# A nanobody against an actinomycete HNH endonuclease motif protein

Target, an HNH endonuclease signature motif containing protein from Actinomycetes: MEFAPPQGHGRALVRVRRGQRQFREHLLAEQGQVCAFSGPAPERVLEAGHLYSYAQLGTHLRHGGLMLRRDIHRLFDDGMLSVSPSRLSVDVAPELARYPQYGRLHGQELHLRLRSEQVDWLAQHWQEHRATPM

Starting nanobody (VHH): QVQLVETGGGLVQAGGSLRLSCAASGNISSIFINGWFRQAPGKQRELVAAISRGGDTDYADSVKGRFTISRDNTKGSVYLQMNSLKPEDTAVYYCAAFSPGRGGRLQDYWGRGTQVTVSS

Predicted complex (target, then binder):
């Protein structure tokens, strides 16, 4: 874990936020002010979501993330939103689909052209949250 | 399972170069990210460099411009070219591999480590 608890903490916190800012800036430049799932959105509600555990690795890989609206990011991390590997389309969990703003995303294409390694990460997310339980 | 074996460590004078190699065996197709970490005595293990299966790289600030991570996609071998070595680079260097695991976490695999000692 690289995050410091107190606000305004010393150099370790600054280095973590600088790396995250650079990662965010790269994703914005490459993907635009667009949530990968829901489409165009104000920059202030978009965040850079890692496709892998940043806490374990402590690194920002160029194609290891998606720009996501803040609520979409939380729902993706919880598995309520995922990406079908066969169709490369948004999959909305049944319990989320009852909410029209999320349910309408089901089956729609993502708002970016996925690179092969992003597809690989998303397939593993799908395996975890949608594949038949062991 | 994935097994990792590092080679190439040793003693080198400051300003010199070393190339570390990491041989991987087992289910190497499952590896999404490779990395080199290091640990000096009394210090926490730290990331030195990482490379994704698509070729993206990242480096610790302390080694950027001096170290280069690379991967042979055919063999699954991973390398760390270390140039302009400093006494501060003295540490045990570990090869690591990461696969998707359960609960959004990564399954990690580690080599036994190889000593790098940089004399002034």
């Amino acid at each position: 874990m690289e995050f410091a608890p107190p606000q305004g903490h010393g150099r370790a916190l600054v280095r973590v936020r600088r790396g995250q800012r650079q990662f965010r800036e790269h994703l914005l430049a490459e993907q635009g002010q667009v949530c990968a799932f829901s489409g165009p959105a104000p920059e202030r509600v978009l965040e850079a979501g890692h496709l892998y555990s940043y806490a374990q690795l402590g690194t920002h890989l160029r194609h290891g993330g998606l720009m996501l609206r803040r609520d979409i990011h939380r729902l993706f991390d919880d598995g309520m939103l995922s990406v079908s590997p066969s169709r490369l389309s948004v999959d909305v969990a049944p319990e989320l689909a009852r909410y029209p703003q999320y349910g309408r995303l089901h089956g729609q294409e993502l708002h970016l052209r996925l690179r092969s390694e992003q597809v690989d990460w998303l397939a593993q997310h799908w395996q975890e949250h949608r594949a038949t339980p062991m | 399972q994935v097994q990792l074996v590092e080679t190439g460590g040793g003693l080198v004078q400051a300003g010199g170069s070393l190339r570390l190699s990491c041989a991987a065996s087992g289910n190497i197709s499952s590896i999404f990210i490779n990395g080199w970490f290091r640990q000096a005595p009394g210090k926490q293990r730290e990331l030195v460099a990482a490379i994704s299966r698509g070729g993206d790289t990242d480096y610790a600030d302390s080694v950027k411009g001096r170290f280069t991570i690379s991967r042979d996609n055919t063999k699954g071998s991973v390398y760390l070219q270390m140039n302009s070595l400093k006494p501060e680079d003295t540490a045990v260097y570990y090869c690591a591999a990461f696969s998707p695991g359960r609960g959004g976490r990564l399954q990690d695999y580690w080599g036994r480590g190889t000593q790098v000692t940089v004399s002034s």

The site joins two stretches of the target: a largely looped segment from His50 to His63, and a helical face bearing Glu117, Asp120, Trp121, Gln124 and Glu128. It offers both nonpolar and acidic side chains to the binder's recognition loops, CDR1, CDR2 and CDR3. Numbering is sequential along each chain and follows no antibody scheme.

All structures and changes in binding described here are computed, and none has been checked by measurement. Each mutant is compared with the template, the best design up to that point.

(1) The Ser52Asn, Gly104Phe, Leu106Ser mutant is predicted to bind far worse than the starting template. In the template, binder Ser52 hydrogen-bonds to target Glu117, the Gly104 backbone bonds to target Glu128, and Leu106 lies against target Tyr52, Gln56, Leu57 and Trp121. The mutant cannot be placed reliably. Losing the leucine's nonpolar surface is a plausible cause, but no mutation is isolated.

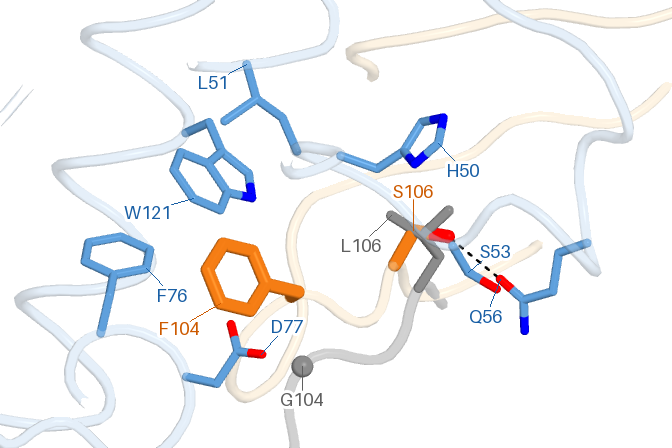
Gly104Phe and Leu106Ser near target Gln56, Phe76 and Trp121, with old side chains gray, new ones orange and target residues blue. Throughout, dashed lines are the polar contacts of just the one model drawn; the text goes by what most predictions agree on, which may be fewer bonds.

(2) Predicted affinity falls steeply after Phe32Ala, Gly104Arg and Arg105Ser. Binder Phe32 in CDR1 ordinarily covers target Asp120, Trp121 and Gln124, while Arg105, next to Gly104 in CDR3, rests on target Gln56. No dependable complex emerges, and the loss cannot be divided among the mutations.

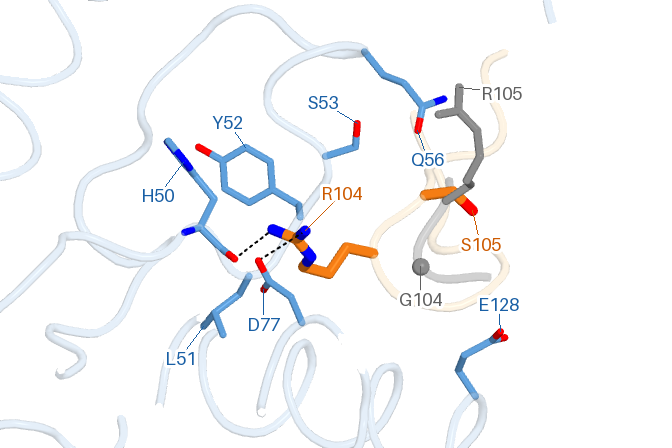
Gly104Arg and Arg105Ser near target Ser53, Gln56 and Glu128.

(3) For Phe32Tyr, Thr57Asp and Gly104Ile against the template, the computed result is far worse. The mutations add a hydroxyl to the ring on the target helix, a charge where binder Thr57 grazes target Leu61, and a branched side chain in CDR3. Their separate effects are unknown, and the bound arrangement is uncertain.

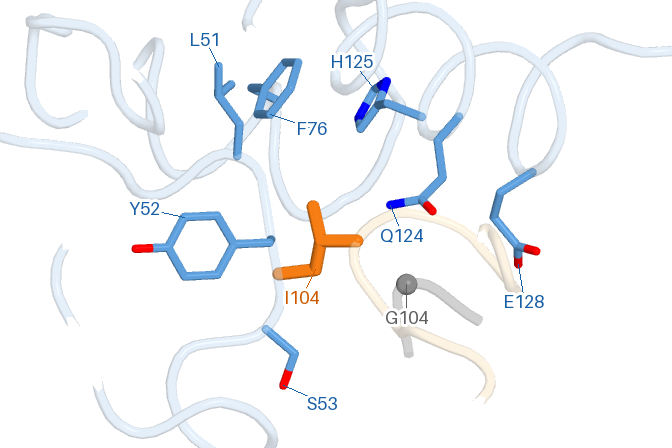
Gly104Ile near target Tyr52, Phe76 and Glu128.

(4) Taken alone, Gly101Ser is expected to tighten binding, and this mutant becomes the template. Both glycine and serine at this CDR3 position only brush target Glu128, so the contacts do not explain the gain.

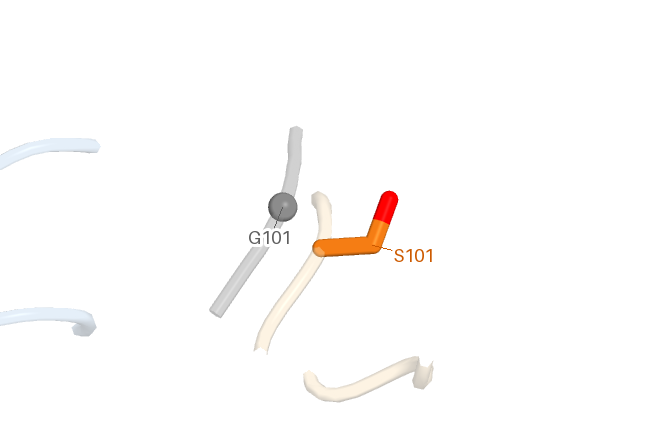
Gly101Ser, with no target residue near enough to be drawn.

(5) The Asp58Gly mutant is predicted to bind worse. Binder Asp58 in CDR2 hydrogen-bonds to target Thr59, whereas glycine merely skims target Thr59, His60 and Leu61. Binder Ile33 also leaves target Tyr52. In this template, the losses appear to go uncompensated.

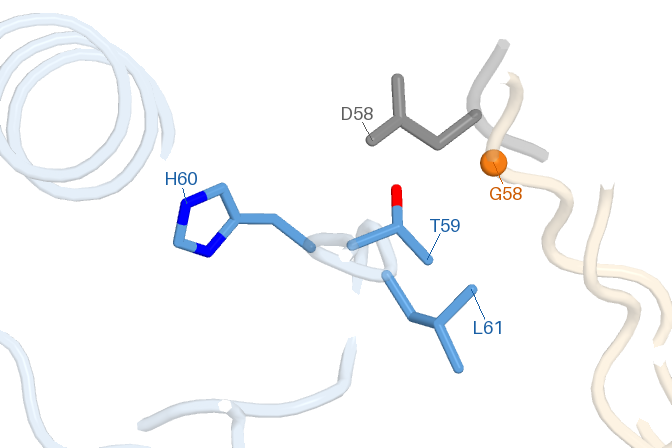
Asp58Gly near target Thr59, His60 and Leu61.

(6) Modelled affinity drops sharply with Phe32Glu, and no credible placement is found. An aromatic ring lying on target Trp121 and Gln124 gives way to a carboxylate, which probably packs poorly and may be repelled by target Asp120.

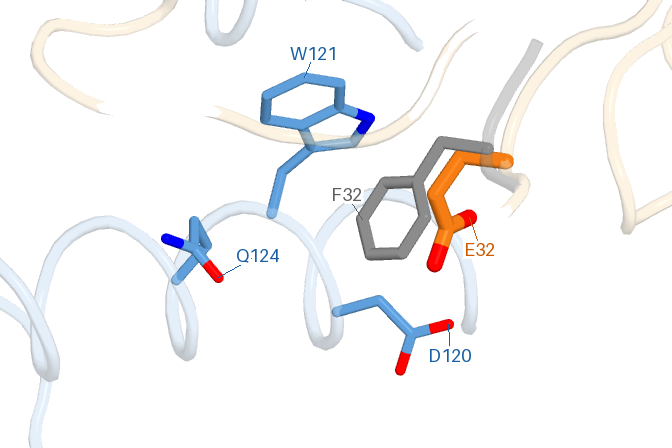
Phe32Glu near target Asp120, Trp121 and Gln124.

(7) Set against the template, Asp56Phe is computed to be far worse. Binder Asp56 in CDR2 fits against target Leu61, Arg62 and His63, bonding to the histidine's backbone and side chain. Phenylalanine removes a like charge near target Glu117 but gives no reliable complex, perhaps because its bulky ring cannot supply those hydrogen bonds.

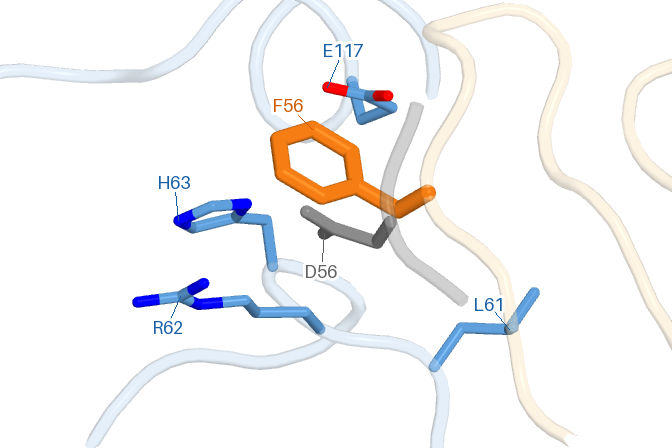
Asp56Phe near target Leu61, Arg62, His63 and Glu117.

(8) On its own, Gly54Thr is expected to weaken binding greatly. The backbone of binder Gly54 in CDR2 bonds to target Glu117, and threonine both bonds to and leans on that residue. Although binder Asp56 and Asp58 gain contacts along the target loop, Asp56 loses its bond to the target His63 side chain, Ile33 leaves target Tyr52, and Pro100 leaves target Trp121. The added bulk seems to disturb the wider fit.

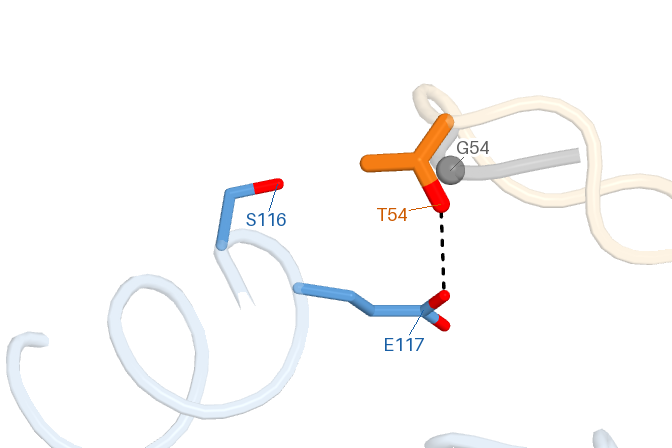
Gly54Thr near target Ser116 and Glu117.

(9) The Gly104Leu mutant binds worse in the prediction. In the present template, binder Gly104 bonds backbone to backbone with target Ser53. Leucine keeps this bond and adds packing against target Tyr52 and Phe76, so the contacts leave the decline unexplained.

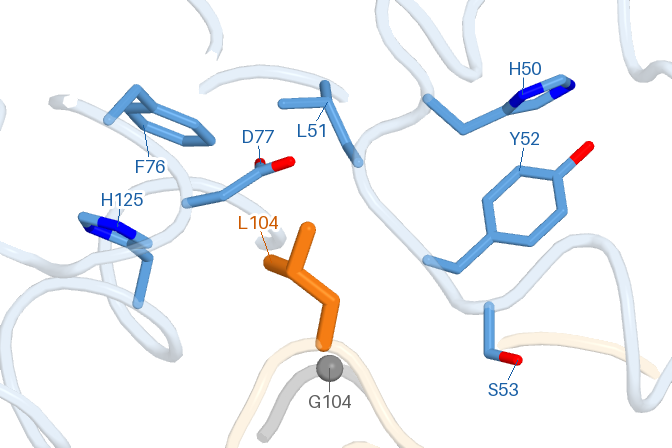
Gly104Leu near target Tyr52, Ser53 and Phe76.

(10) Computed affinity decreases greatly following Leu106Tyr. Binder Leu106 in CDR3 sits among target Tyr52, Leu57 and Trp121, with its backbone bonded to target Gln56. The mutant has no trustworthy bound structure, suggesting that this nonpolar patch cannot accommodate a longer, rigid phenol.

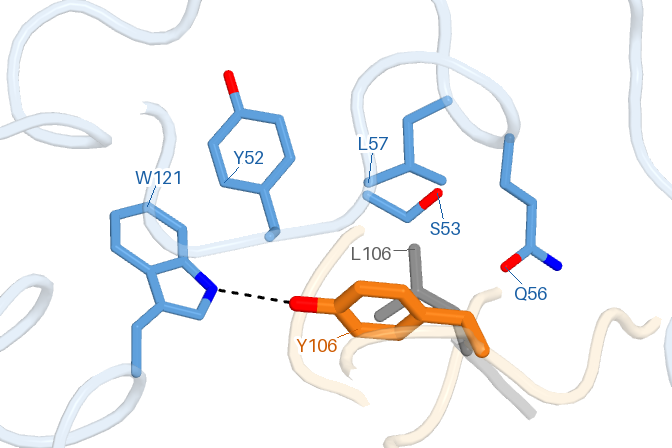
Leu106Tyr near target Tyr52, Gln56, Leu57 and Trp121.

(11) For Pro100Val, the predicted result is far worse than for the template. Binder Pro100 in CDR3 rests against target Trp121 and Gln124, while the valine mutant cannot be positioned with confidence. As the residues are similar in size, proline's restraint of the backbone may be what matters.

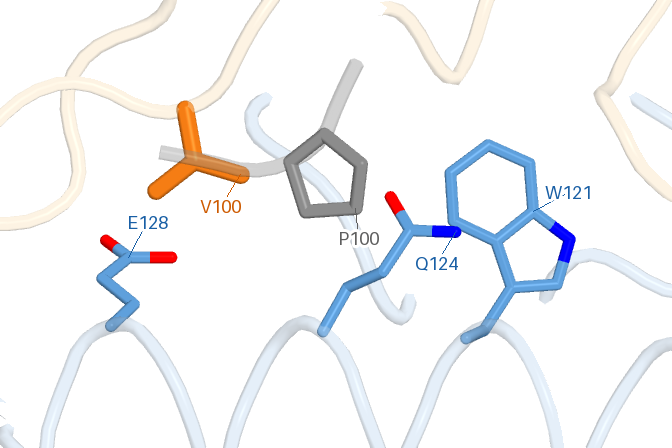
Pro100Val near target Trp121, Gln124 and Glu128.

(12) By itself, Phe32Leu is expected to loosen binding greatly. Leucine still meets target Asp120 and Trp121 but gives up Gln124. New contacts form elsewhere, yet binder Ile33 and Pro100 lose their packing with target Tyr52 and Trp121, respectively, and binder Asp58 loses its bond to target Thr59. Nonpolar character alone appears insufficient here.

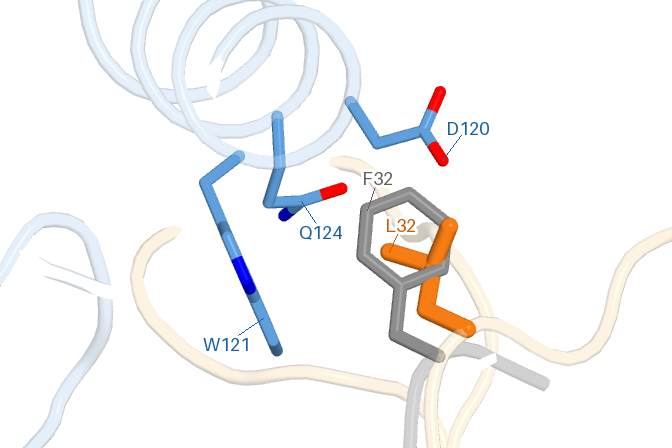
Phe32Leu near target Asp120, Trp121 and Gln124.

(13) The Asp58Gly, Gly104Arg, Arg105Leu mutant is predicted to bind better and becomes the template. Binder Gly58 forfeits the bond to target Thr59, Arg104 trades the backbone bond with target Ser53 for a bond to the target Gln127 backbone, and Leu105 lacks even the old arginine's light touch on target Ser53 and Gln56. The binder shifts, bringing its Phe37, Arg45 and Tyr59 to target Arg11, Gly10 and Thr59, respectively. Meanwhile its Ile33 leaves target Tyr52 and Leu61, and its Ser52 releases target Glu117. No mutation earns sole credit, and since Asp58Gly alone is unfavorable, the combination seems to matter.

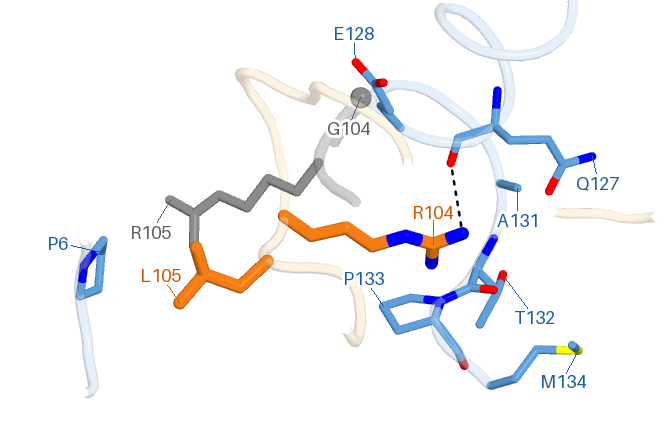
Gly104Arg and Arg105Leu near target Gln127, Glu128 and Met134, with the old binder laid onto the new pose.

(14) Predicted affinity falls far below the template's after Asp56Ser, Gly58Asn and Ser101Ile. Binder Ser56 bonds to target Glu117 instead of His63, and Asn58 gains bonds to target Thr59 and His60. Binder Ile101 loses the bonds that serine now makes to target Gln56 and Glu128, and the shifted binder releases target Gly10 and Arg11. Losing His63 may contribute, as suspected in mutant 7.

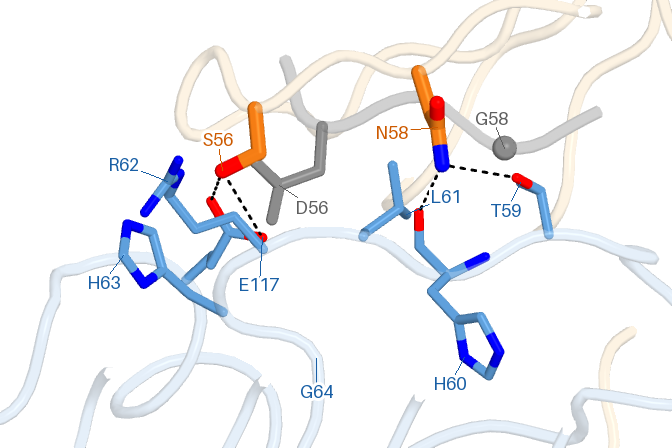
Asp56Ser and Gly58Asn near target Thr59, His60, His63 and Glu117.

(15) Compared with the template, the Phe32Leu, Ile33Pro, Tyr59Phe mutant is computed to be far worse and has no well-defined complex. In the template, binder Phe32 and Ile33 share target Trp121, Ile33 also meets target Leu57, and the Tyr59 backbone bonds to target Thr59. Phe32Leu is harmful alone in an earlier template, so the other mutations cannot be judged.

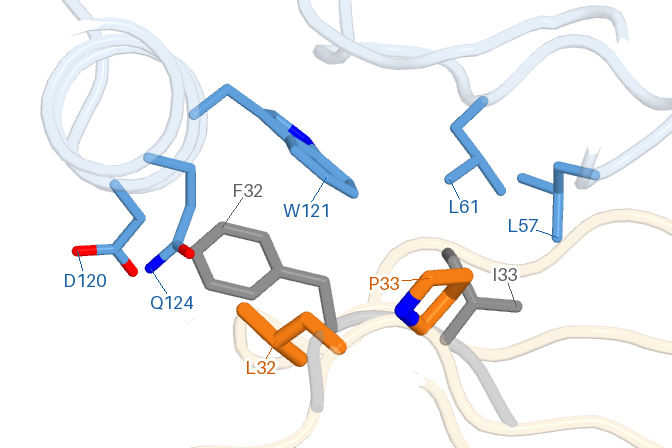
Ile33Pro and Phe32Leu near target Leu57, Asp120 and Trp121.

(16) Taken together, Phe32Arg, Ser101Leu and Leu105Arg are expected to give much weaker binding. Binder Arg32 retains only target Trp121 and forms no salt bridge with Asp120. Binder Leu101 exchanges serine's bonds for a glancing contact with target Gln124, and Arg105 just reaches target Ser53 and Gln56. The binder shifts and releases target Gly10 and Arg11. The result is consistent with a need for Phe32, without isolating it.

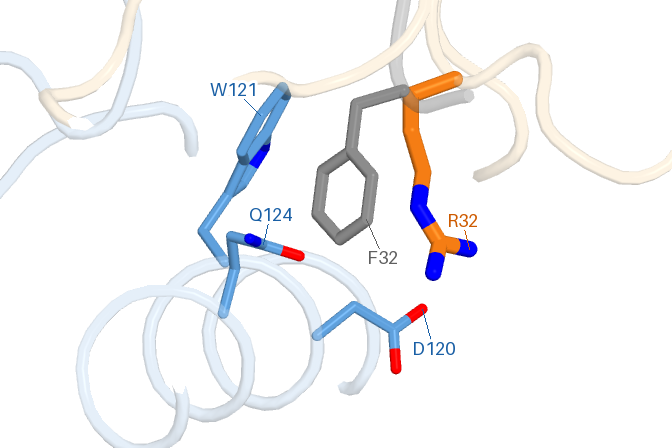
Phe32Arg near target Asp120, Trp121 and Gln124.

(17) The Asp108Ser mutant is predicted to bind better and becomes the template. Binder Asp108 in CDR3 forms a salt bridge with target Arg11, whereas serine has no lasting partner. The binder moves, shedding some contacts, but its Ile33 regains target Tyr52 and Leu61 and its Ala50 meets target Leu57. This nonpolar packing may outweigh the lost ion pair.

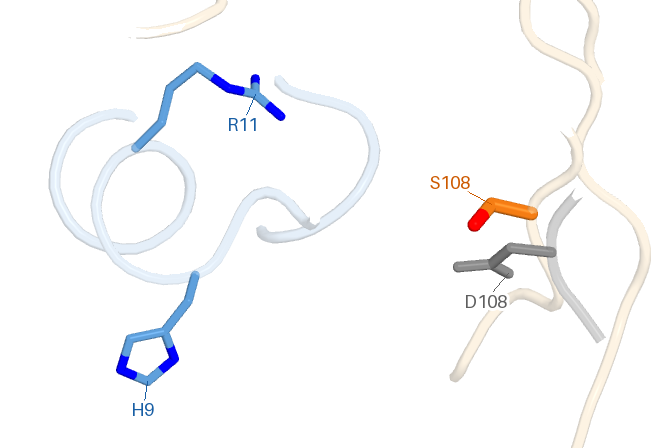
Asp108Ser near target His9 and Arg11.

(18) Modelled affinity decreases following Arg53Asn. Binder Arg53 in CDR2 forms a salt bridge with target Asp120, but the shorter, neutral asparagine scarcely reaches target Glu117 and Asp120. Binder Ile33 and Leu106 also part from target Tyr52, so this ion pair may help hold the interface in register.

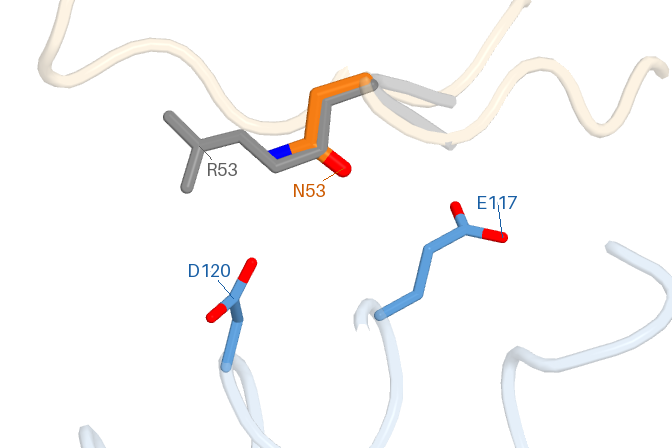
Arg53Asn near target Glu117 and Asp120.

The best design is mutant 17, which carries Asp58Gly, Gly101Ser, Gly104Arg, Arg105Leu and Asp108Ser. Its interface is confidently modelled, and it is predicted to bind far better than the starting nanobody.

Final sequence: QVQLVETGGGLVQAGGSLRLSCAASGNISSIFINGWFRQAPGKQRELVAAISRGGDTGYADSVKGRFTISRDNTKGSVYLQMNSLKPEDTAVYYCAAFSPSRGRLLQSYWGRGTQVTVSS

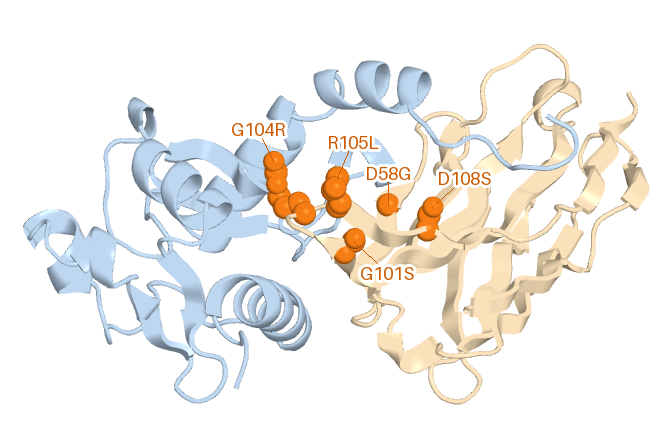
The whole final complex, with the target pale blue, the binder pale orange and side chains that differ from the start as orange spheres.

The predictions favor a binder that covers target Tyr52, Leu57 and Trp121 with closely fitted nonpolar residues: its own Phe32, Ile33, Phe98, Pro100 and Leu106. In CDR2 they favor an aspartate at 56 to bond with target His63, a long cation at 53 for target Asp120, and a glycine at 54 beside target Glu117. In CDR3 they prefer serine at 101 and 108. Binder Arg104, which finally lies against target Leu51 and Tyr52, is supported only in combination.

The changes to avoid are a smaller or charged residue at binder position 32, added bulk at 54, 56 or 106, and loss of Pro100 or Arg53. Extra local contacts do not ensure better predicted binding, and the fit around target Tyr52 and Trp121 appears to matter more.